The target was an HTH tetR-type domain-containing protein from unclassified Nocardioides.

Target sequence: MIADTRASARPARVDSTPVAHHDRNVPKPTRSADAASTSLRERLLKATAVEVSEVGVDGVSLRAIARRIGVSHQAPAHVFGSRRGLLTALATEAVNRMRDETNATAEAARAAGRSGPEVVVAIGLRYIEIALREQALFALASRSEVLDLADPDLVRARDGAWLVLLDAVTDAQAQGWRAGQPTDVVALMCWSMVQGLAVIYRDRLAPEEIANRSPEDLVREITALF

Starting minibinder sequence: MSAAEFAALSPAEKREVRRERREKFWKLVSLLFRSFLKQAGGGSDDDDDAEGFAKMSSSAKQVILYFLVFYLLMLRDDDDDDDAE

A model of the two together, with the target as the first chain:
Amino acid sequence: MIADTRASARPARVDSTPVAHHDRNVPKPTRSADAASTSLRERLLKATAVEVSEVGVDGVSLRAIARRIGVSHQAPAHVFGSRRGLLTALATEAVNRMRDETNATAEAARAAGRSGPEVVVAIGLRYIEIALREQALFALASRSEVLDLADPDLVRARDGAWLVLLDAVTDAQAQGWRAGQPTDVVALMCWSMVQGLAVIYRDRLAPEEIANRSPEDLVREITALF
Amino acid sequence: MSAAEFAALSPAEKREVRRERREKFWKLVSLLFRSFLKQAGGGSDDDDDAEGFAKMSSSAKQVILYFLVFYLLMLRDDDDDDDAE
């Protein structure tokens, strides 16, 4: 997972072919057709999220997803190419949401005048909250063997989510917190702790001695130990 | 202790505070390990901890790994402080 977060900077396929322009006497797609295609993609992704939640990543079936929303059994493969393509698109959407929510949390904490280390804590708590709210999607995002890790949208999503943490750590270091340590190592420390806690609460692994402790209390206590 | 309060400590005081923090975190890791052994049916009175570890869930093993990585990175922190004098 960590290696995937810092996936290669190598771009996938540089976009489309050069503009050969001008086959542009081709009819433009109608707006109605574009809207229908977008709606189908969104409906399939929502149905897939439900299916993953009900049967787990390994139980996901393209045919069952198509049946769930009443479309051709061929529609998921047509839109996403494969089961791997569909799961990759779903994971990408989940990671983008993680990025957006943690970034918004960081900005709100900064606007409230919180210290750099407090911003890092806020991001960590949001990460755990999202993991608990969207347990199946959190598990999917960790399943590198079922995803196309080279997909450009997934790479951008993971890089963006990682950058939110890197920026917060950089700001905290500028305020004296762990200054002089490599930023990426400090970020890895933060992520390792938060990832471990997320798994503990998601899978209800907390021992009796801490079972009634909130994630917030644990994150703050452990963060204070650095 | 605030970051400002920690920064004001002498090198010897920082080393002692960091040692105490590592010990608290190691107690947490040890608590988790014993708890996961119990959940797996191992770690009783005279049992073989290796058998209990083998029975741990994949999730429990991952938690131990992440927290051990965290702990080892905390150990490197001591070396940097010694050089700061």
């Amino acid at each position: 997972m960590i290696a995937d977060t810092r996936a290669s900077a190598r771009p996938a396929r540089v976009d489309s072919t050069p503009v050969a322009h001008h086959d542009r006497n081709v009819p433009k797609p109608t707006r109605s057709a574009d809207a229908a295609s977008t709606s189908l993609r969104e409906r399939l992704l929502k149905a897939t999220a439900v299916e993953v939640s009900e049967v787990g990543v390994d139980g996901v079936s393209l045919r069952a997803i198509a049946r769930r929303i009443g479309v051709s059994h061929q529609a998921p493969a047509h839109v996403f190419g494969s089961r791997r393509g569909l799961l990759t698109a779903l994971a990408t959407e989940a990671v983008n949401r993680m990025r957006d929510e943690t970034n918004a949390t960081a900005e709100a904490a900064r606007a409230a005048g919180r210290s750099g280390p407090e911003v890092v804590v806020a991001i960590g708590l949001r990460y755990i909250e999202i993991a608990l709210r969207e347990q199946a999607l959190f598990a999917l995002a960790s399943r590198s063997e079922v995803l196309d890790l080279a997909d450009p949208d997934l790479v951008r999503a993971r890089d963006g989510a990682w950058l939110v943490l890197l920026d917060a750590v950089t700001d905290a270091q500028a305020q004296g917190w762990r200054a002089g340590q490599p930023t990426d190592v400090v970020a890895l420390m933060c992520w390792s702790m938060v990832q471990g806690l997320a798994v503990i609460y998601r899978d209800r692994l907390a021992p009796e001695e801490i079972a009634n402790r909130s994630p917030e209390d644990l994150v703050r206590e452990i963060t204070a130990l650095f | 202790m605030s970051a400002a309060e920690f920064a004001a400590l002498s090198p010897a005081e920082k080393r002692e505070v960091r040692r105490e923090r590592r010990e608290k975190f190691w107690k947490l890791v040890s608590l988790l390990f014993r708890s996961f052994l119990k959940q797996a049916g191992g770690g009783s009175d005279d049992d073989d901890d290796a058998e209990g570890f083998a029975k741990m869930s994949s999730s429990a093993k991952q938690v131990i790994l992440y927290f051990l990585v965290f702990y080892l990175l905390m150990l490197r922190d001591d070396d940097d402080d010694d050089d700061a004098e």

All structures were modelled, and their effects on binding were computed rather than measured.

## Mutant 1: V63M

V63M lowered predicted affinity relative to the starting design, which remained the baseline. In binder helix 4, valine had rested against target V199 and I200. The methionine mutant could not be placed reliably, perhaps because the longer side chain lacked room.

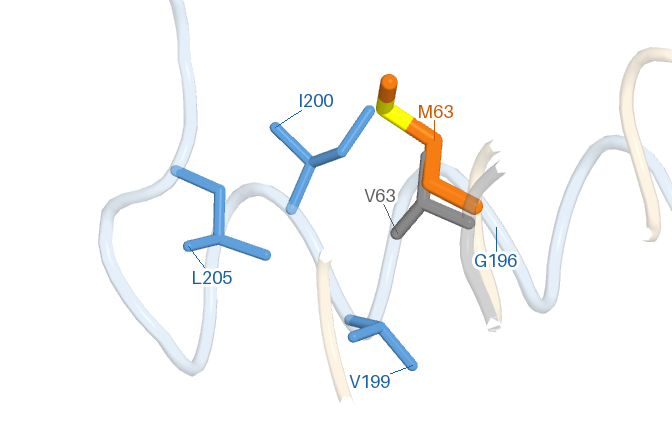
V63M overlaid on the earlier design's pose, with the old side chain gray, the new one orange, and target G196, V199, I200 and L205 blue. The close-ups each come from a single predicted structure, whose polar contacts are dashed; some don't hold up in repeat predictions, and the text doesn't count them.

## Mutant 2: L73A

After L73A, the modelled binder held the target about as tightly as the baseline did. Alanine kept this helix 4 position's contact with target M189. Elsewhere, binder V69 gained target L188 and S192 and binder M74 gained target F226, while binder F25 lost target I222. These shifts may have offset the smaller side chain, and the swap was not kept.

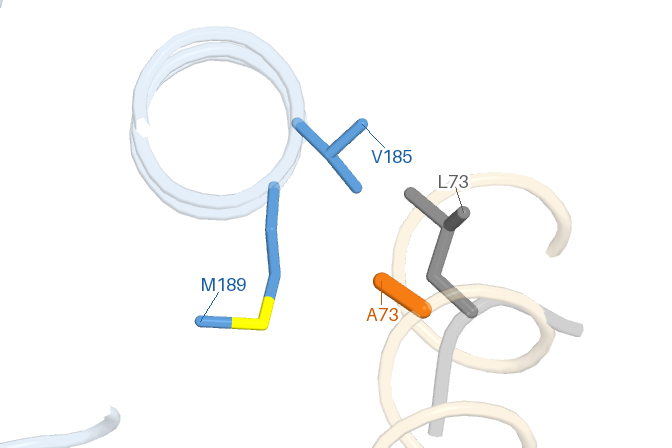
L73A beside target V185 and M189.

## Mutant 3: A60V

Predicted binding was impaired in the A60V mutant, which was discarded. The helix 4 alanine had only grazed target L205, and valine left the binding arrangement uncertain, suggesting little tolerance for a branched side chain there.

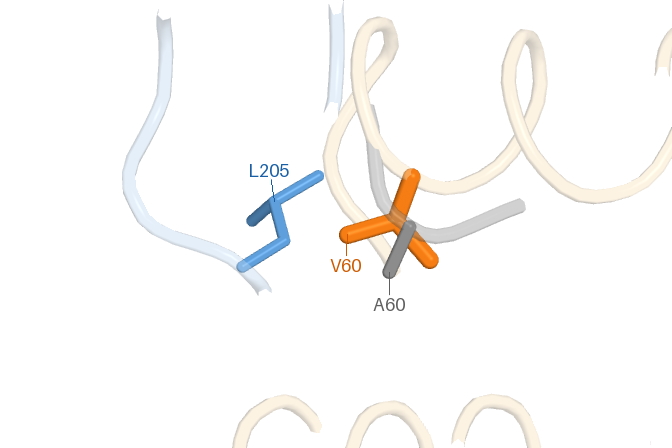
A60V beside target L205.

## Mutant 4: Y66H

With Y66H in place, the binder was predicted to outbind the baseline, and the swap was kept. The helix 4 tyrosine had contacted target W191, Q195 and G196. Histidine retained the first two and exchanged G196 for S192, so its smaller, polar ring may have better suited this partly polar patch.

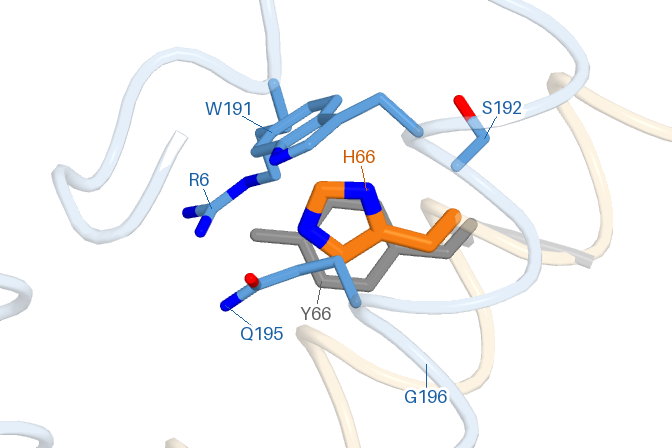
Y66H with target W191, S192, Q195 and G196.

## Mutant 5: Q62Y

In the model, Q62Y left the binder far worse at binding the target and was dropped. Glutamine in helix 4 had only brushed target V199. The bulky ring may have crowded the interface edge, but there was no dependable structure to confirm this.

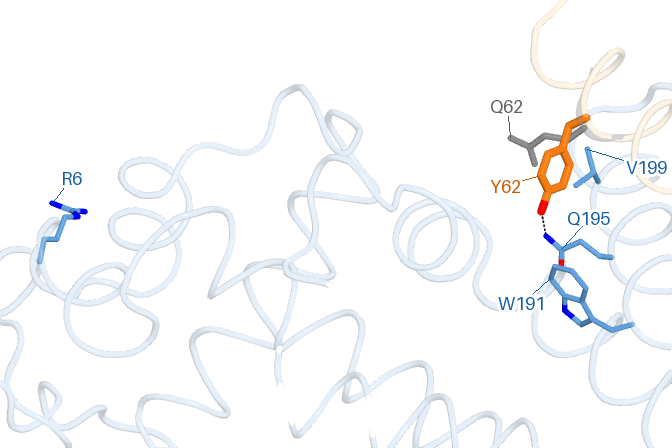
Q62Y with target W191, Q195 and V199.

## Mutant 6: L31K

L31K appeared to leave computed affinity lower and was rejected. Leucine in binder helix 2 had lain against target P207 and E209, whereas the mutant had no well-defined placement. Any attraction between lysine and target E209 apparently failed to replace the nonpolar contact.

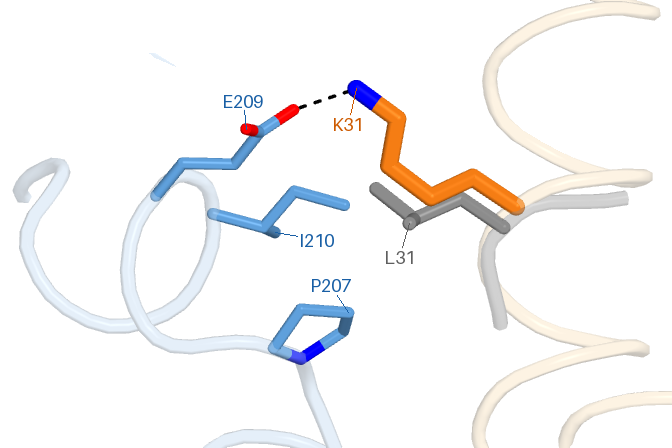
L31K near target P207, E209 and I210.

## Mutant 7: S59Y

After S59Y, the binder was expected to hold the target far more loosely, so serine stayed. This helix 4 residue had touched and hydrogen-bonded to target D203. Tyrosine gave no trustworthy complex, and its hydroxyl probably sat too far from the backbone to reproduce that bond.

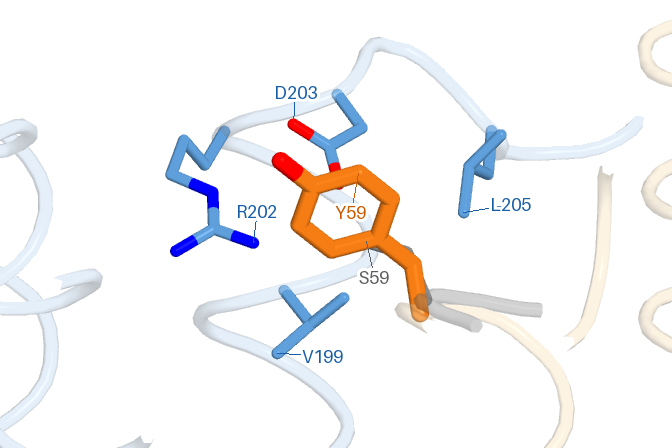
S59Y among target V199, R202, D203 and L205.

## Mutant 8: V69L

Computed binding improved in the V69L mutant, which became the baseline. Both side chains contacted target L188 and S192 from helix 4. Leucine may have filled the space better, although the unchanged partners did not explain the gain.

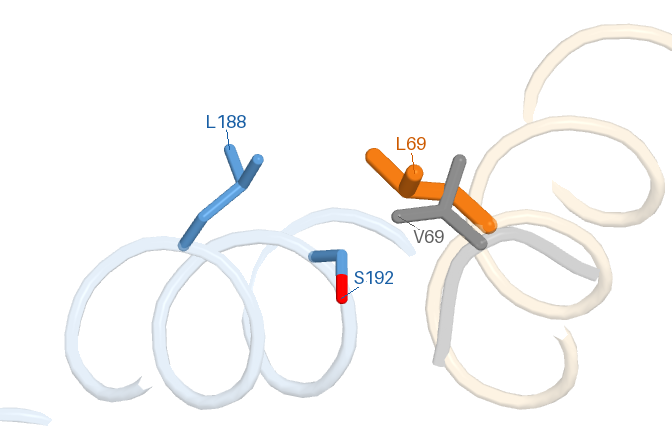
V69L beside target L188 and S192.

## Mutant 9: H66N

With H66N, the binder was predicted to underperform the baseline, and histidine was retained. Its ring had rested against target W191, S192 and Q195, whereas asparagine only skimmed S192, Q195 and G196. Together with Y66H, this suggested that a compact ring mattered more than polarity alone.

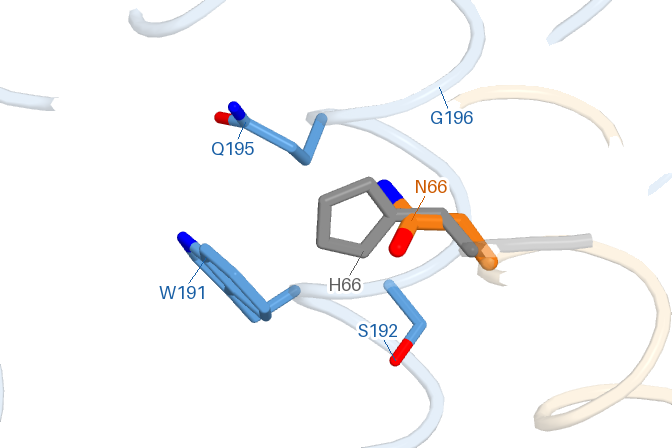
H66N with target W191, S192, Q195 and G196.

## Mutant 10: L73I

L73I made the modelled binder worse at binding and was set aside. Leucine now reached target L188 and M189, but isoleucine met only M189, and binder R21 lost a hydrogen bond to the target F226 backbone. Since alanine had been tolerated in an earlier baseline, branching near the helix backbone seemed a likelier cause than reduced contact alone.

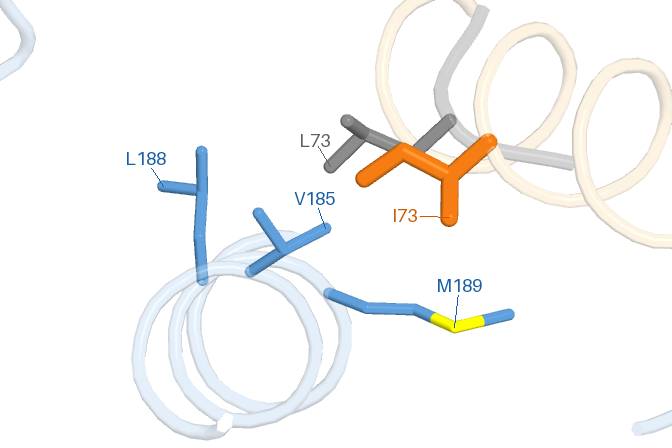
L73I near target V185, L188 and M189.

## Mutant 11: F67Y

F67Y reduced predicted affinity and was not adopted. The helix 4 phenylalanine had nestled against target G196, L197 and I200. Tyrosine contacted target M193 and G196 and hydrogen-bonded to the M193 and L197 backbones, but lost I200. The new bonds presumably did not repay the cost of burying a hydroxyl in this nonpolar site.

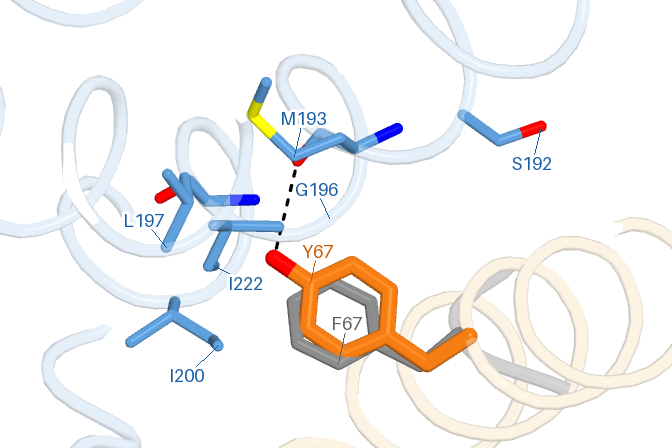
F67Y among target M193, G196, L197 and I200.

## Mutant 12: F70S

After F70S, the binder was computed to hold the target far more tightly, and the swap was carried forward. The helix 4 phenylalanine had contacted target M189, M193, I222 and F226. Serine instead hydrogen-bonded to the target M189 backbone and lay against S192 and M193.

Binder H66 also gained a backbone hydrogen bond to target S192, and binder L73 and M74 reached target V185 and F226, respectively, although binder R21 lost its bond to the F226 backbone. Removing the ring may have let the helix settle closer.

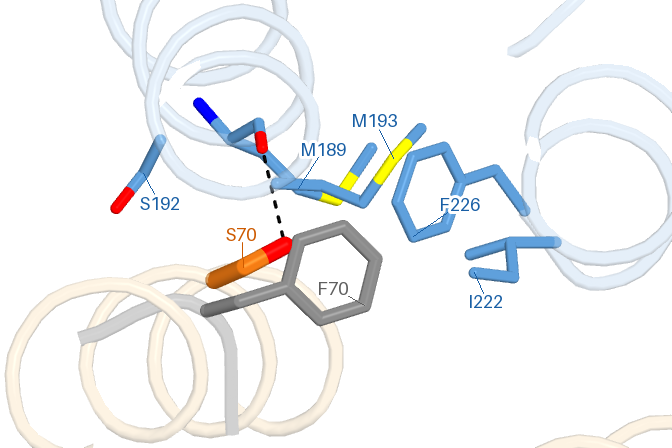
F70S with target M189, S192, M193, I222 and F226.

## Mutant 13: Q39R/D77A

Modelled binding improved in the Q39R/D77A mutant, and both swaps were kept. In helix 2, glutamine had scarcely met target L205, whereas arginine lay against it and hydrogen-bonded to the L205 and A206 backbones. In helix 4, D77A gave up a salt bridge to target R178 and contact with Q181, leaving only glancing contacts with these and V185. Binder D81 gained target Q181, and binder M74 lost target L225. Arginine is well suited to backbone carbonyls, but neither swap was tested alone, so neither could be credited.

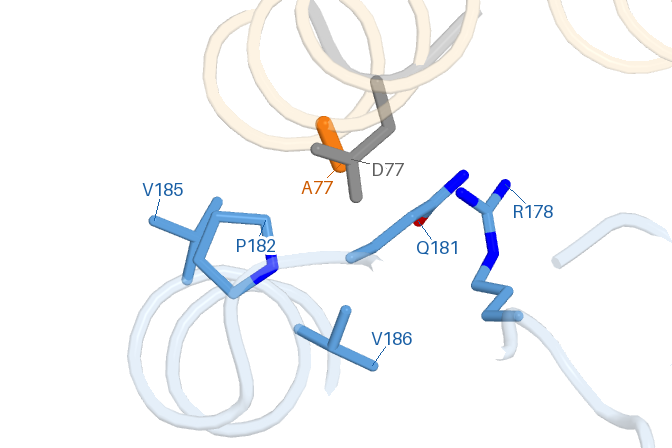
D77A near target R178, Q181 and V185.

## Mutant 14: A3N/D81G

With A3N/D81G in place, the binder roughly matched the baseline in predicted binding, and neither swap was kept. In helix 1, asparagine reached target W177 where alanine had lacked a consistent partner, while glycine in helix 4 lost most of the contact with target Q181. The effects may have cancelled, or both may have been small.

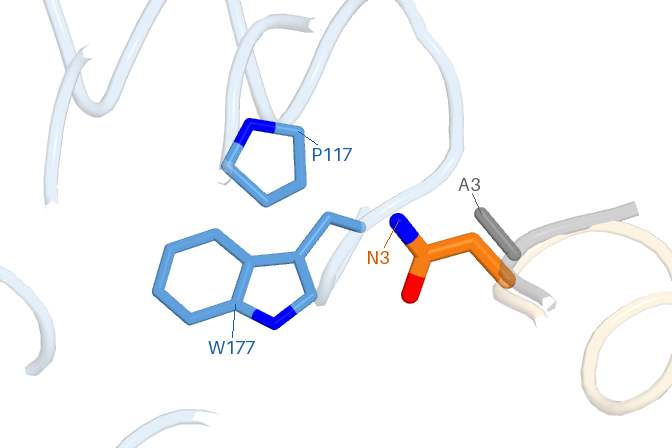
A3N with target P117 and W177.

## Mutant 15: F25A

In the model, F25A left the binder worse at binding, so phenylalanine remained. Its ring had extended from helix 2 to target I222 and F226, whereas alanine only grazed L225. Lost hydrophobic contact was the likely cause.

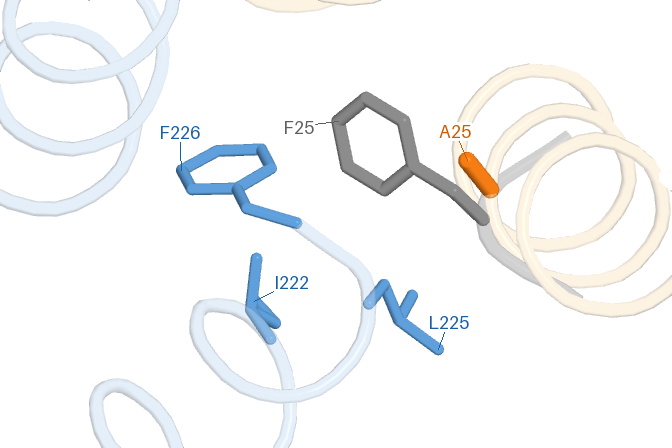
F25A beside target I222, L225 and F226.

## Mutant 16: L65R

L65R left predicted affinity about where it was and was not retained. Neither side chain at this helix 4 position made persistent contact with the target, which probably explained the tolerance for a charge.

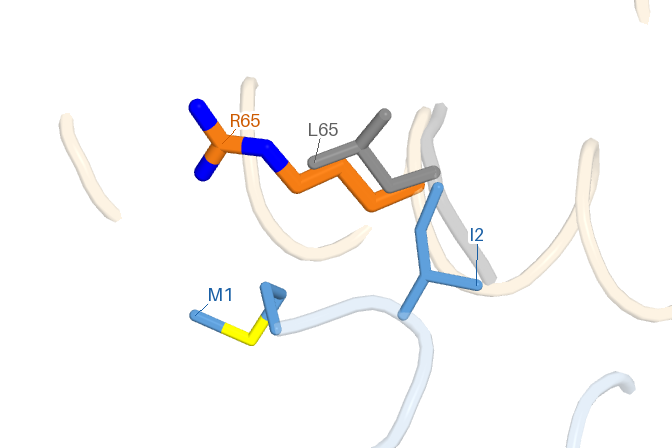
L65R with target M1 and I2.

## Final design and target preferences

The best design carried Q39R/Y66H/V69L/F70S/D77A. It was predicted to bind far better than the starting design, with a confidently modelled interface.

Final sequence: MSAAEFAALSPAEKREVRRERREKFWKLVSLLFRSFLKRAGGGSDDDDDAEGFAKMSSSAKQVILHFLLSYLLMLRADDDDDDAE

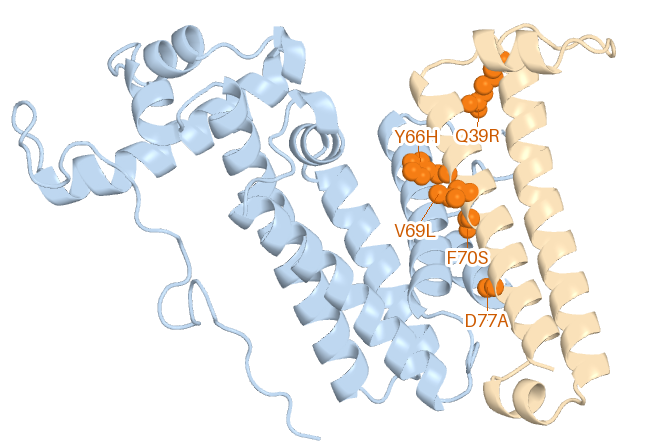
The final complex, with the target pale blue, the binder pale orange, and side chains that differ from the start as orange spheres.

The predictions favored a largely hydrophobic interface carried by binder helices 2 and 4. On helix 2, they preferred aromatic F25 against target I222 and F226, and nonpolar L31 near target E209. Binder R39 bonded to the target's L205–A206 loop, although it was tested only alongside D77A.

On helix 4, the favored nonpolar residues were compact V63 against target V199 and I200, F67 against target M193, G196, L197 and I200, and leucines at 69 and 73. Modestly sized polar side chains suited three sites: binder S59 at target D203, binder H66 at target W191, S192 and Q195, and binder S70 at the target M189 backbone, where replacing phenylalanine gave the largest predicted gain.

The predictions argued against the larger side chains tried at binder positions 59, 60, 62 and 63, lysine at 31, a ring hydroxyl at 67, isoleucine at 73, and removal of the rings at 25 and 66.